Interviewer: The target is a bacterial Asn/Gln amidotransferase domain-containing protein: MNIAEKIEKDFLQAYKEKAQDIVSILRVVKAQLKNKRIELGKDLTDDDIIAVLRSQTKQIKEALEQFRQGGRDDLAGSAEREIEIIDSYLPKMMDESEVEKIVADVISKMGSVSKSDMGKVMGSVMGVLKGKADGTVVKKAVEKLLV

The starting design is an 87-residue minibinder: SDEALAFLRSLKRSLERLYKAAKAGKISVKKAARRVRKLEKRANRVLARYNDDDDDVQEIKDLANAYIILTRRRLAVLKARGGDDDD

This is the structural model for those sequences.
């Protein structure tokens, strides 16, 4: 079952159960995916869906920060639950420690490389990670581990 | 339909203008929220004229709902930041 089918199934189940918080959250998710489909003029791949969900999560995290600073714990709690629900559809991103292990392994297999090889190393590492890590995290790890 | 899509674009622009006016302090968050409610009611009336069996119309209705929900969140952020307590 792909991501879109899982979201649709979960929406219908939440609607049947009258779980209104989940219904409201998934309604916005479904609408944003429909908007992206219209924009692209094609059905969304899983990668397209992941990008939409990550963009939506980023916006919610920005709002969450403001709710916390403003003392709105009720709105902060709702935002945290929304992030939790949306994150359940996303593949887990590697943390910095996991990325550093892979970068060290790639560098080791490339033999004698230096900072002048940054582009070559980045290309190899990104190929191994296949989008499972944030590019900024990867770049920092490569910069840290290259001499 | 083209008419429903044109309405969706107009709604999005109106919601964006309301948010920007509230952010700039040209209207209160409470006034902006009232106007969002009026836009929601108009959107429901206008879009109800179209056949629900048309998948494109249903997508437009869903997008309109989402834009309204997201605008309400943006206004809630402004209220939390500014300490505007007249609501």
């Amino acid at each position: 079952m792909n991501i879109a089918e899982k979201i649709e199934k979960d929406f219908l189940q939440a609607y049947k159960e009258k779980a209104q918080d989940i219904v409201s959250i998934l309604r916005v998710v479904k609408a944003q995916l429909k908007n992206k489909r219209i924009e692209l003029g094609k059905d969304l791949t899983d990668d397209d869906i992941i990008a939409v969900l990550r963009s939506q999560t980023k916006q919610i995290k920005e709002a969450l920060e403001q709710f916390r600073q403003g003392g709105r714990d009720d709105l902060a709690g709702s935002a945290e639950r929304e992030i939790e629900i949306i994150d359940s559809y996303l593949p887990k991103m590697m943390d910095e420690s996991e990325v550093e292990k892979i970068v060290a392994d790639v560098i080791s297999k490339m033999g004698s490389v230096s900072k002048s090889d940054m582009g070559k190393v980045m290309g190899s590492v990104m190929g191994v990670l296949k989008g499972k890590a944030d590019g900024t995290v990867v770049k920092k790890a490569v910069e840290k581990l290259l001499v | 339909s083209d008419e429903a899509l044109a309405f969706l674009r107009s709604l999005k622009r109106s919601l964006e203008r309301l948010y920007k006016a509230a952010k700039a302090g040209k209207i209160s968050v409470k006034k902006a929220a009232r106007r969002v409610r009026k836009l929601e009611k108009r959107a429901n009336r206008v879009l109800a004229r179209y056949n629900d069996d048309d998948d494109d119309v249903q997508e437009i209705k869903d997008l309109a709902n989402a834009y309204i929900i997201l605008t309400r969140r943006r206004l809630a952020v402004l209220k939390a930041r500014g300490g505007d307590d007249d609501d």

Where do they meet?

Designer: The binder's third helix lies across a mostly helical site. One patch includes the target's Val28, Ala31, Lys34 and Asn35; another includes its Ala63, Gln66, Phe67, Glu82 and loop residue Arg72. All structures and binding effects here are computed, not measured.

Interviewer: Start with E59V/D62F. Binder Glu59 packs on target Lys34 and forms a salt bridge with Arg37, while binder Asp62 grazes target Ala31. How would you rate it?

Designer: Very harmful, most likely. No reliable pose emerges. Replacing two acids with hydrophobic groups may suit this positively charged patch poorly.

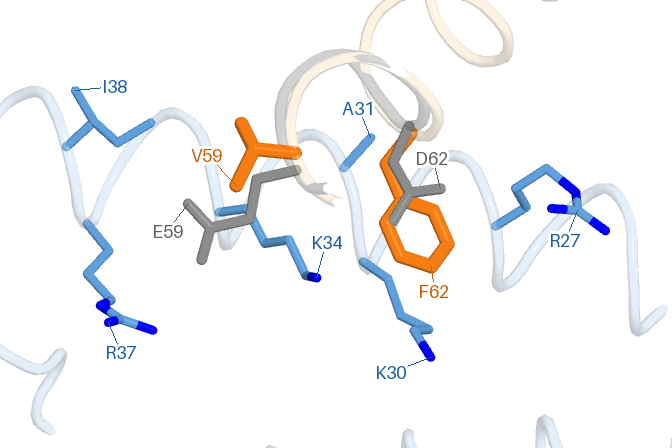
D62F/E59V near target Arg27, Lys30, Ala31, Lys34 and Arg37, with old side chains gray, new ones orange and target residues blue. Each close-up shows one of several predicted models, with close polar atoms joined by dashes; the text counts only contacts that most of the models share.

Interviewer: In L70M/R73Y, binder Leu70 starts against target Val28, and binder Arg73 touches target Ala63 and pairs with Glu82. Better, worse or a tie?

Designer: Much worse, by prediction, with no settled placement. Tyrosine cannot make that salt bridge, which may matter, though methionine could also contribute.

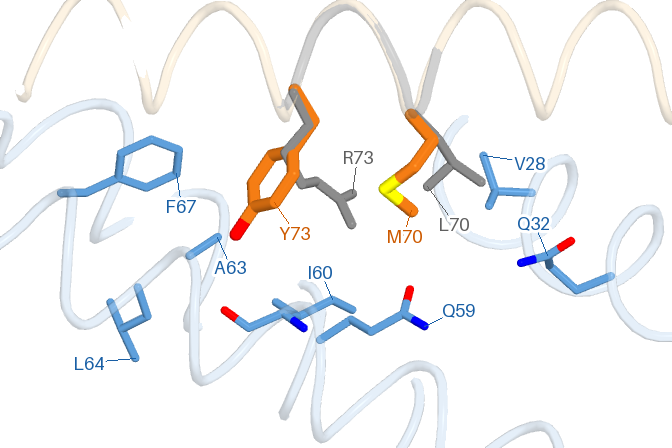
R73Y/L70M overlaid on the earlier pose, near target Val28, Ile60, Ala63 and Phe67.

Interviewer: E59D/L63K shortens that acid and replaces binder Leu63, which rests on target Ala31 and Asn35. Does it damage binding?

Designer: It does; predicted binding suffers badly, and the pose is uncertain. I suspect the lysine, which would bring positive charge close to target Lys34.

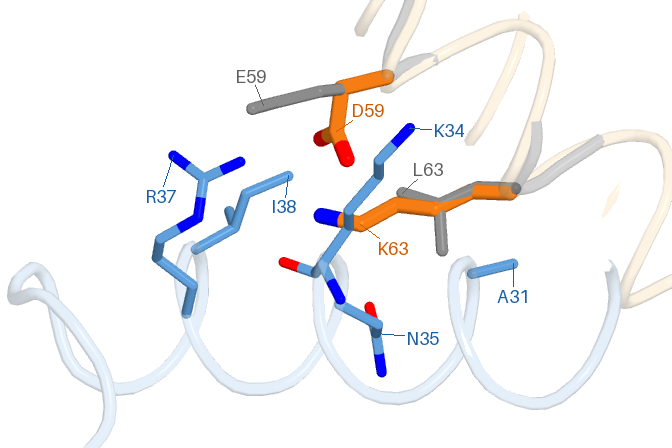
L63K/E59D overlaid on the earlier pose, near target Ala31, Lys34, Asn35 and Arg37.

Interviewer: Is V77I/R81K an improvement? Binder Val77 nestles against target Ala63, Gln66 and Phe67, and binder Arg81 lies on that same glutamine.

Designer: No, a predicted regression, without a dependable pose. Both mutations are conservative, but isoleucine might crowd a snug spot, and lysine lacks arginine's flat tip.

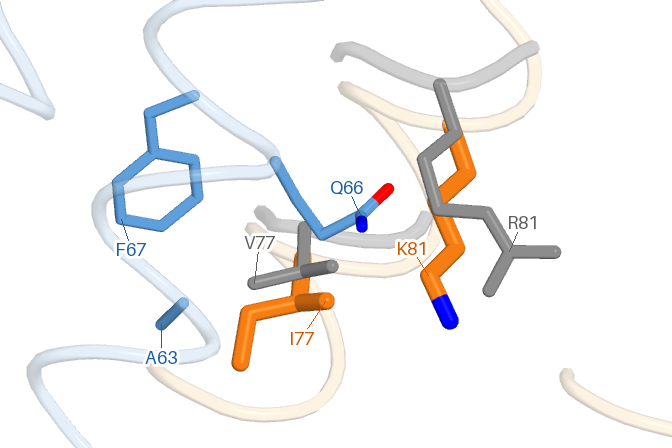
V77I/R81K beside target Ala63, Gln66 and Phe67.

Interviewer: How do you rate L63H/K79E? Binder Leu63 touches target Ala31 and Asn35, and binder Lys79 sits near the like charge of target Arg72.

Designer: Beneficial, most likely, and it becomes the current lead. His63 packs on target Ala31 and Lys34 and hydrogen-bonds to Asn35. Glu79 turns the repulsion with target Arg72 into a salt bridge, and binder Asp62 gains contact with target Arg27. Both mutations plausibly help, but their shares are unknown.

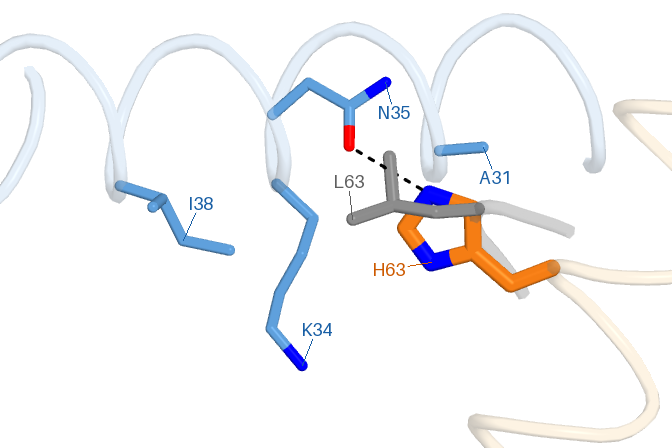
L63H beside target Ala31, Lys34 and Asn35.

Interviewer: In this lead, binder Glu59 packs and pairs with target Lys34, and binder Ala80 touches target Phe67. What is the verdict on E59P/A80H?

Designer: Far worse in the prediction, with no convincing complex. Proline can disrupt a helix, and histidine may be too bulky against the target's ring.

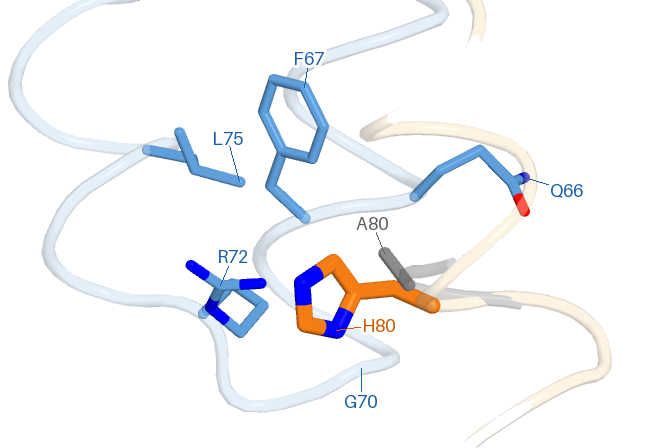
A80H overlaid on the earlier pose, near target Gln66, Phe67 and Arg72.

Interviewer: Does E59R/I69V hurt? It replaces the partner of target Lys34 and trims binder Ile69, which lies on target Ser24 and Val28.

Designer: It does; expected binding drops sharply, and the placement is unresolved. Arginine facing a lysine is the likelier culprit, though valine also offers less packing surface.

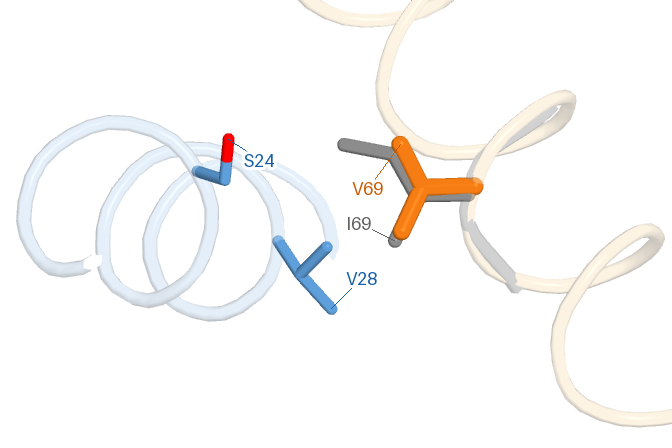
I69V overlaid on the earlier pose, near target Ser24 and Val28.

Interviewer: Would V77T/A80R improve things? Binder Val77 and Ala80 both meet target Phe67, and the valine also touches target Ala63 and Gln66.

Designer: No, a large computed regression, with no trustworthy pose. Threonine puts a hydroxyl into a largely nonpolar contact, while arginine adds bulk and positive charge near target Arg72. Either could be responsible.

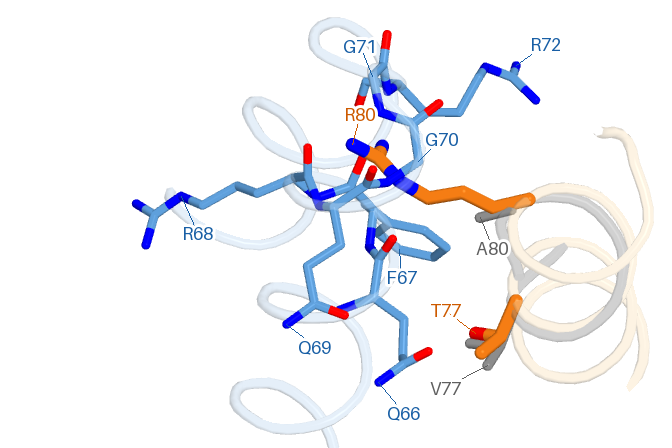
A80R/V77T overlaid on the earlier pose, near target Gln66, Phe67 and Arg72.

Interviewer: Rate I69L/A76I. Binder Ile69 covers target Ser24 and Val28, and binder Ala76 sits against target Phe67.

Designer: Strongly harmful, most likely; the binder finds no clear position. Isoleucine may need more room than position 76 offers, although the changed branching at 69 could matter too.

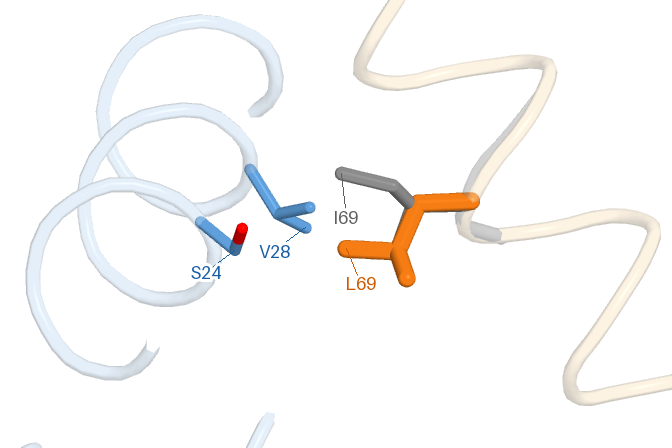
I69L overlaid on the earlier pose, near target Ser24 and Val28.

Interviewer: Where does Y67Q/E79Q fall? Binder Tyr67 now only brushes target Asn35, while binder Glu79 has its salt bridge to target Arg72.

Designer: Worse, as modelled. Gln67 also brushes the asparagine, but Gln79 hardly reaches the arginine, and binder His63 loses its packing on target Lys34. Losing the charge pair is a plausible cause.

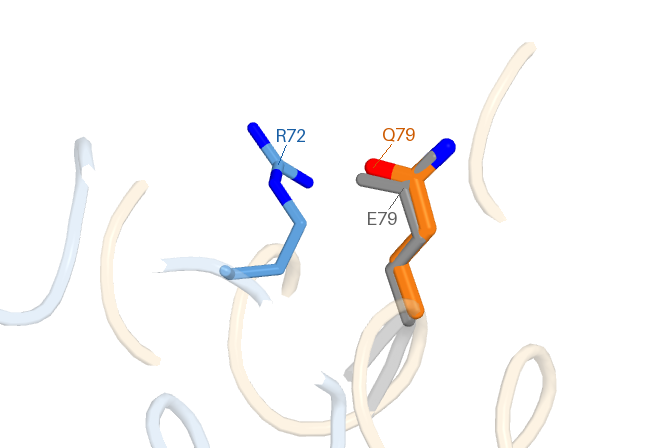
E79Q beside target Arg72.

Interviewer: Binder His63 packs on target Ala31 and Lys34 and hydrogen-bonds to Asn35. Binder Arg81 packs and hydrogen-bonds with target Gln66. Is H63L/R81N damaging?

Designer: It is; predicted binding suffers. Asn81 keeps both kinds of contact, while Leu63 keeps the packing but cannot make the hydrogen bond. That suggests the bond matters, though binder Ala66 also loses contact with target Arg27.

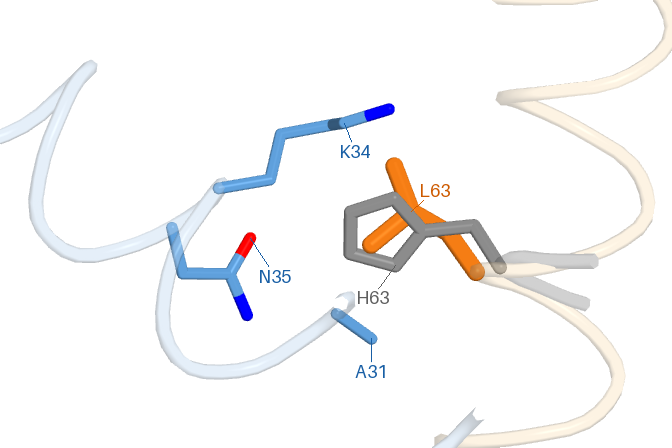
H63L beside target Ala31, Lys34 and Asn35.

Interviewer: V77A/A80R changes the binder's valine against target Ala63, Gln66 and Phe67, and its alanine against that ring. An improvement?

Designer: No, a steep predicted decline, with the pose in doubt. Arg80 is common to two poor mutants, so it is suspect, but shrinking Val77 could also leave a gap.

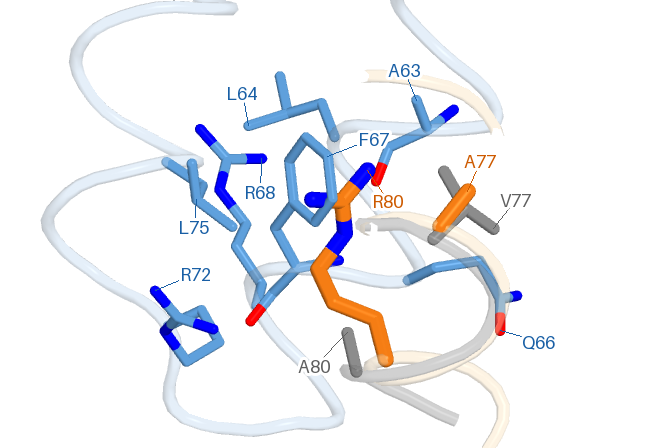
A80R/V77A overlaid on the earlier pose, near target Ala63, Gln66, Phe67 and Arg72.

Interviewer: How does L70I/R73V rate? Binder Leu70 touches target Val28, and binder Arg73 pairs with target Glu82.

Designer: Very harmful, most likely, with no credible placement. Again the salt bridge becomes impossible, but again position 70 changes too. Both new residues are also beta-branched, which helices tend to disfavor.

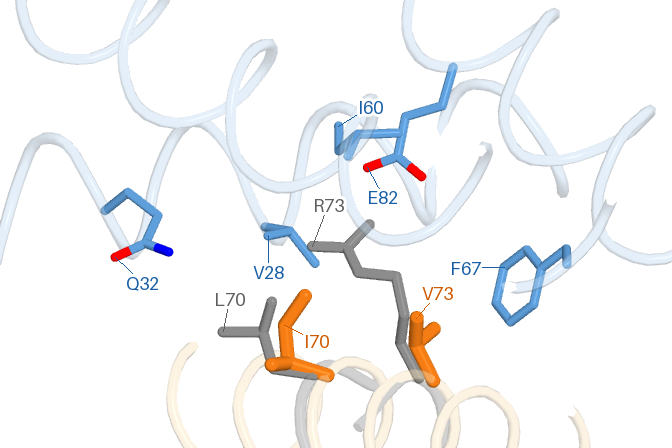
L70I/R73V overlaid on the earlier pose, near target Val28, Ile60, Phe67 and Glu82.

Interviewer: Take L5R/A76G. Binder Leu5, in the first helix, has no consistent target contact, and binder Ala76 packs on target Phe67. Better, worse or level?

Designer: Better, by prediction, so this is now the current lead. Arg5 makes no consistent contact either, and Gly76 just skims target Phe67 and Leu75. Binder Gln58 gains a hydrogen bond to target Arg27, and binder Asp62 packs and pairs with target Lys30. Meanwhile binder Glu59 loses its salt bridge, and binder Ala66 and Leu70 lose packing on target Arg27 and Val28, respectively. Removing a methyl may let the helix settle differently, but the arginine could contribute indirectly.

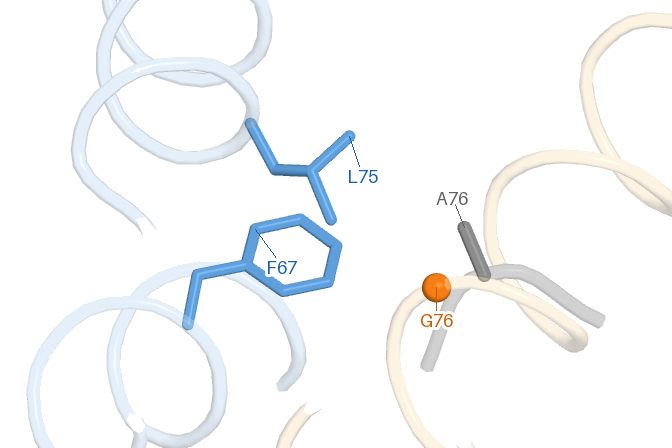
A76G beside target Phe67 and Leu75.

Interviewer: Does E59D/R74K harm binding? Binder Glu59 still rests on target Lys34, and binder Arg74 has no regular partner on the target.

Designer: It doesn't; computed binding improves, giving a new current lead. Asp59 only grazes the lysine, and Lys74 has no regular partner. Binder His63 adds packing on target Asn35, while binder Asn65 loses a hydrogen bond to target Ser24's backbone and binder Ile69 leaves that serine. These contacts don't readily explain the gain. Still, Asp59 is tolerated here, which supports suspecting the lysine in E59D/L63K.

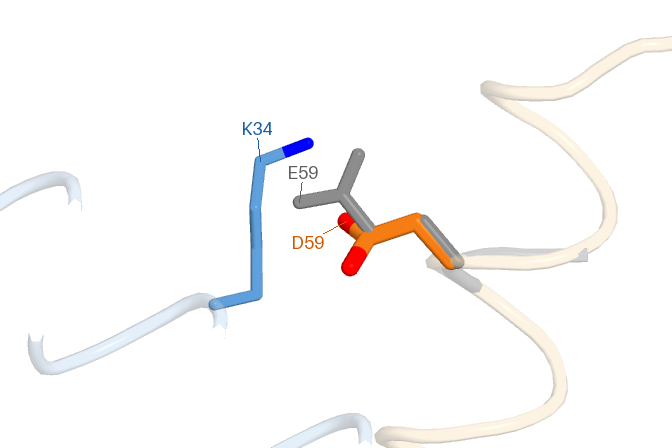
E59D beside target Lys34.

Interviewer: Is R35K/N65F an advance? Binder Arg35, in the second helix, has no lasting target contact. Binder Asn65 retains a hydrogen bond to target Ser24 and packs on it and Arg27.

Designer: No; predicted binding is about the same, and the current lead stays. Lys35 makes no lasting contact, Phe65 lies on target Arg27, and binder Ile69 regains target Ser24. Position 65's hydrogen bond goes, along with binder Gln58's bond and Asp62's packing to target Arg27, and binder His63's packing on target Asn35. The new packing may offset those losses.

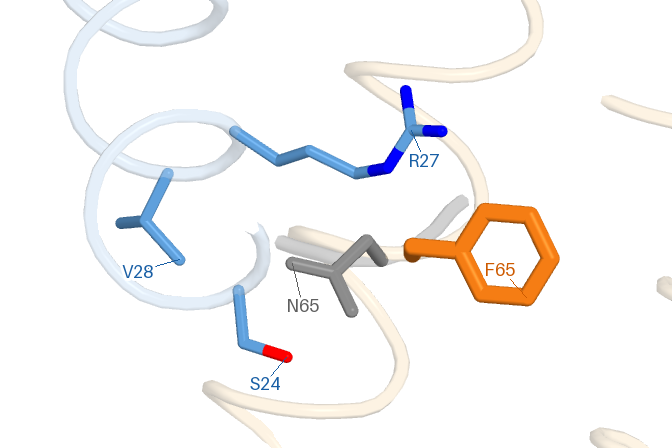
N65F beside target Ser24, Arg27 and Val28.

Interviewer: Rate I69T/R81Q. Binder Ile69 touches target Val28, and binder Arg81 both packs on and hydrogen-bonds to target Gln66.

Designer: Neutral, most likely, so it isn't carried forward. Thr69 still touches the valine, and Gln81 keeps the hydrogen bond without the packing. Preserving those contacts may be enough.

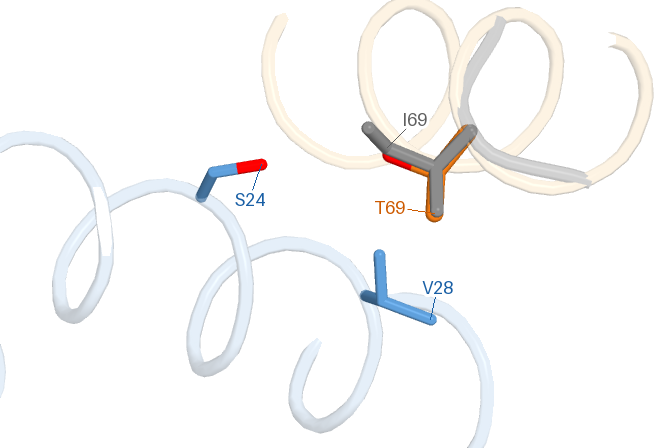
I69T beside target Ser24 and Val28.

Interviewer: What about A80P/R81Y, where binder Ala80 meets target Phe67 and binder Arg81 bonds to target Gln66?

Designer: Much worse, as computed, with no well-defined pose. Proline probably distorts the helix near the target's ring, and tyrosine may fit poorly beside the glutamine.

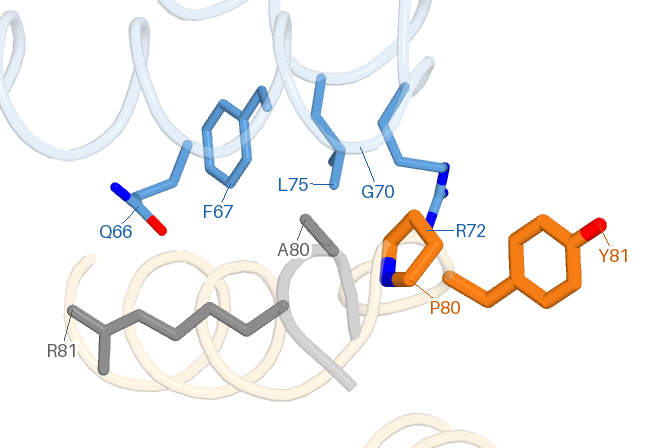
A80P/R81Y overlaid on the earlier pose, near target Gln66, Phe67 and Arg72.

Interviewer: Binder His63 now packs on target Ala31, Lys34 and Asn35, hydrogen-bonding to the asparagine, and binder Glu79 pairs with target Arg72. Does H63L/E79Q damage binding?

Designer: It does; predicted binding suffers severely. Leu63 keeps only target Ala31, and Gln79 makes a hydrogen bond in place of the salt bridge. Binder Leu70 regains target Val28, but binder Asp52 and Gln58 lose hydrogen bonds to target Tyr15 and Arg27, and binder Asp62 stops packing on target Lys30. Weakening two widely spaced anchors may loosen the whole helix.

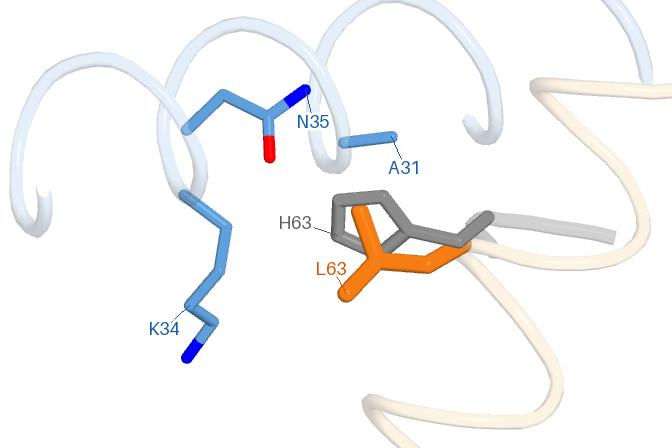
H63L beside target Ala31, Lys34 and Asn35.

Interviewer: Which design comes out best?

Designer: The one carrying L5R/E59D/L63H/R74K/A76G/K79E. It has a confidently modelled interface and is predicted to bind far better than the start: SDEARAFLRSLKRSLERLYKAAKAGKISVKKAARRVRKLEKRANRVLARYNDDDDDVQDIKDHANAYIILTRRKLGVLEARGGDDDD

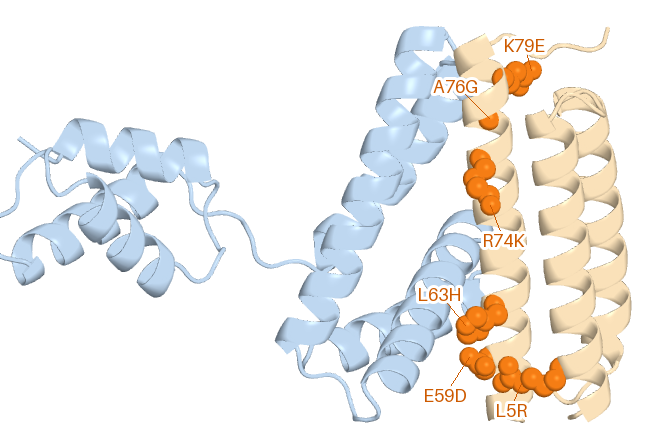
The final complex, with the target pale blue, the binder pale orange and side chains that differ from the start as orange spheres.

Interviewer: So what does this target want?

Designer: The predictions favor a helix with complementary charges and compact packing, though paired mutations leave individual credit uncertain. On the binder, keep Asp62 facing target Arg27 and Lys30, Glu79 facing target Arg72, and Arg73 facing target Glu82. Histidine suits position 63, apparently because it both packs and hydrogen-bonds to target Asn35. Binder Asp52, Gln58 and Asn65 add hydrogen bonds to target Tyr15, Arg27 and Ser24, respectively.

Around target Phe67, the predictions favor a very small residue at binder position 76, valine at 77 and alanine at 80. Binder Ala66 and Ile69 cover target Val28, with threonine tolerated at 69. Position 81 suits a hydrogen-bonding partner for target Gln66, such as arginine or glutamine, and 59 suits an acid. They disfavor positive charge at 59 or 63, bulk at 76 or 80, loss of the charges at 62, 73 or 79, and proline in the binding helix.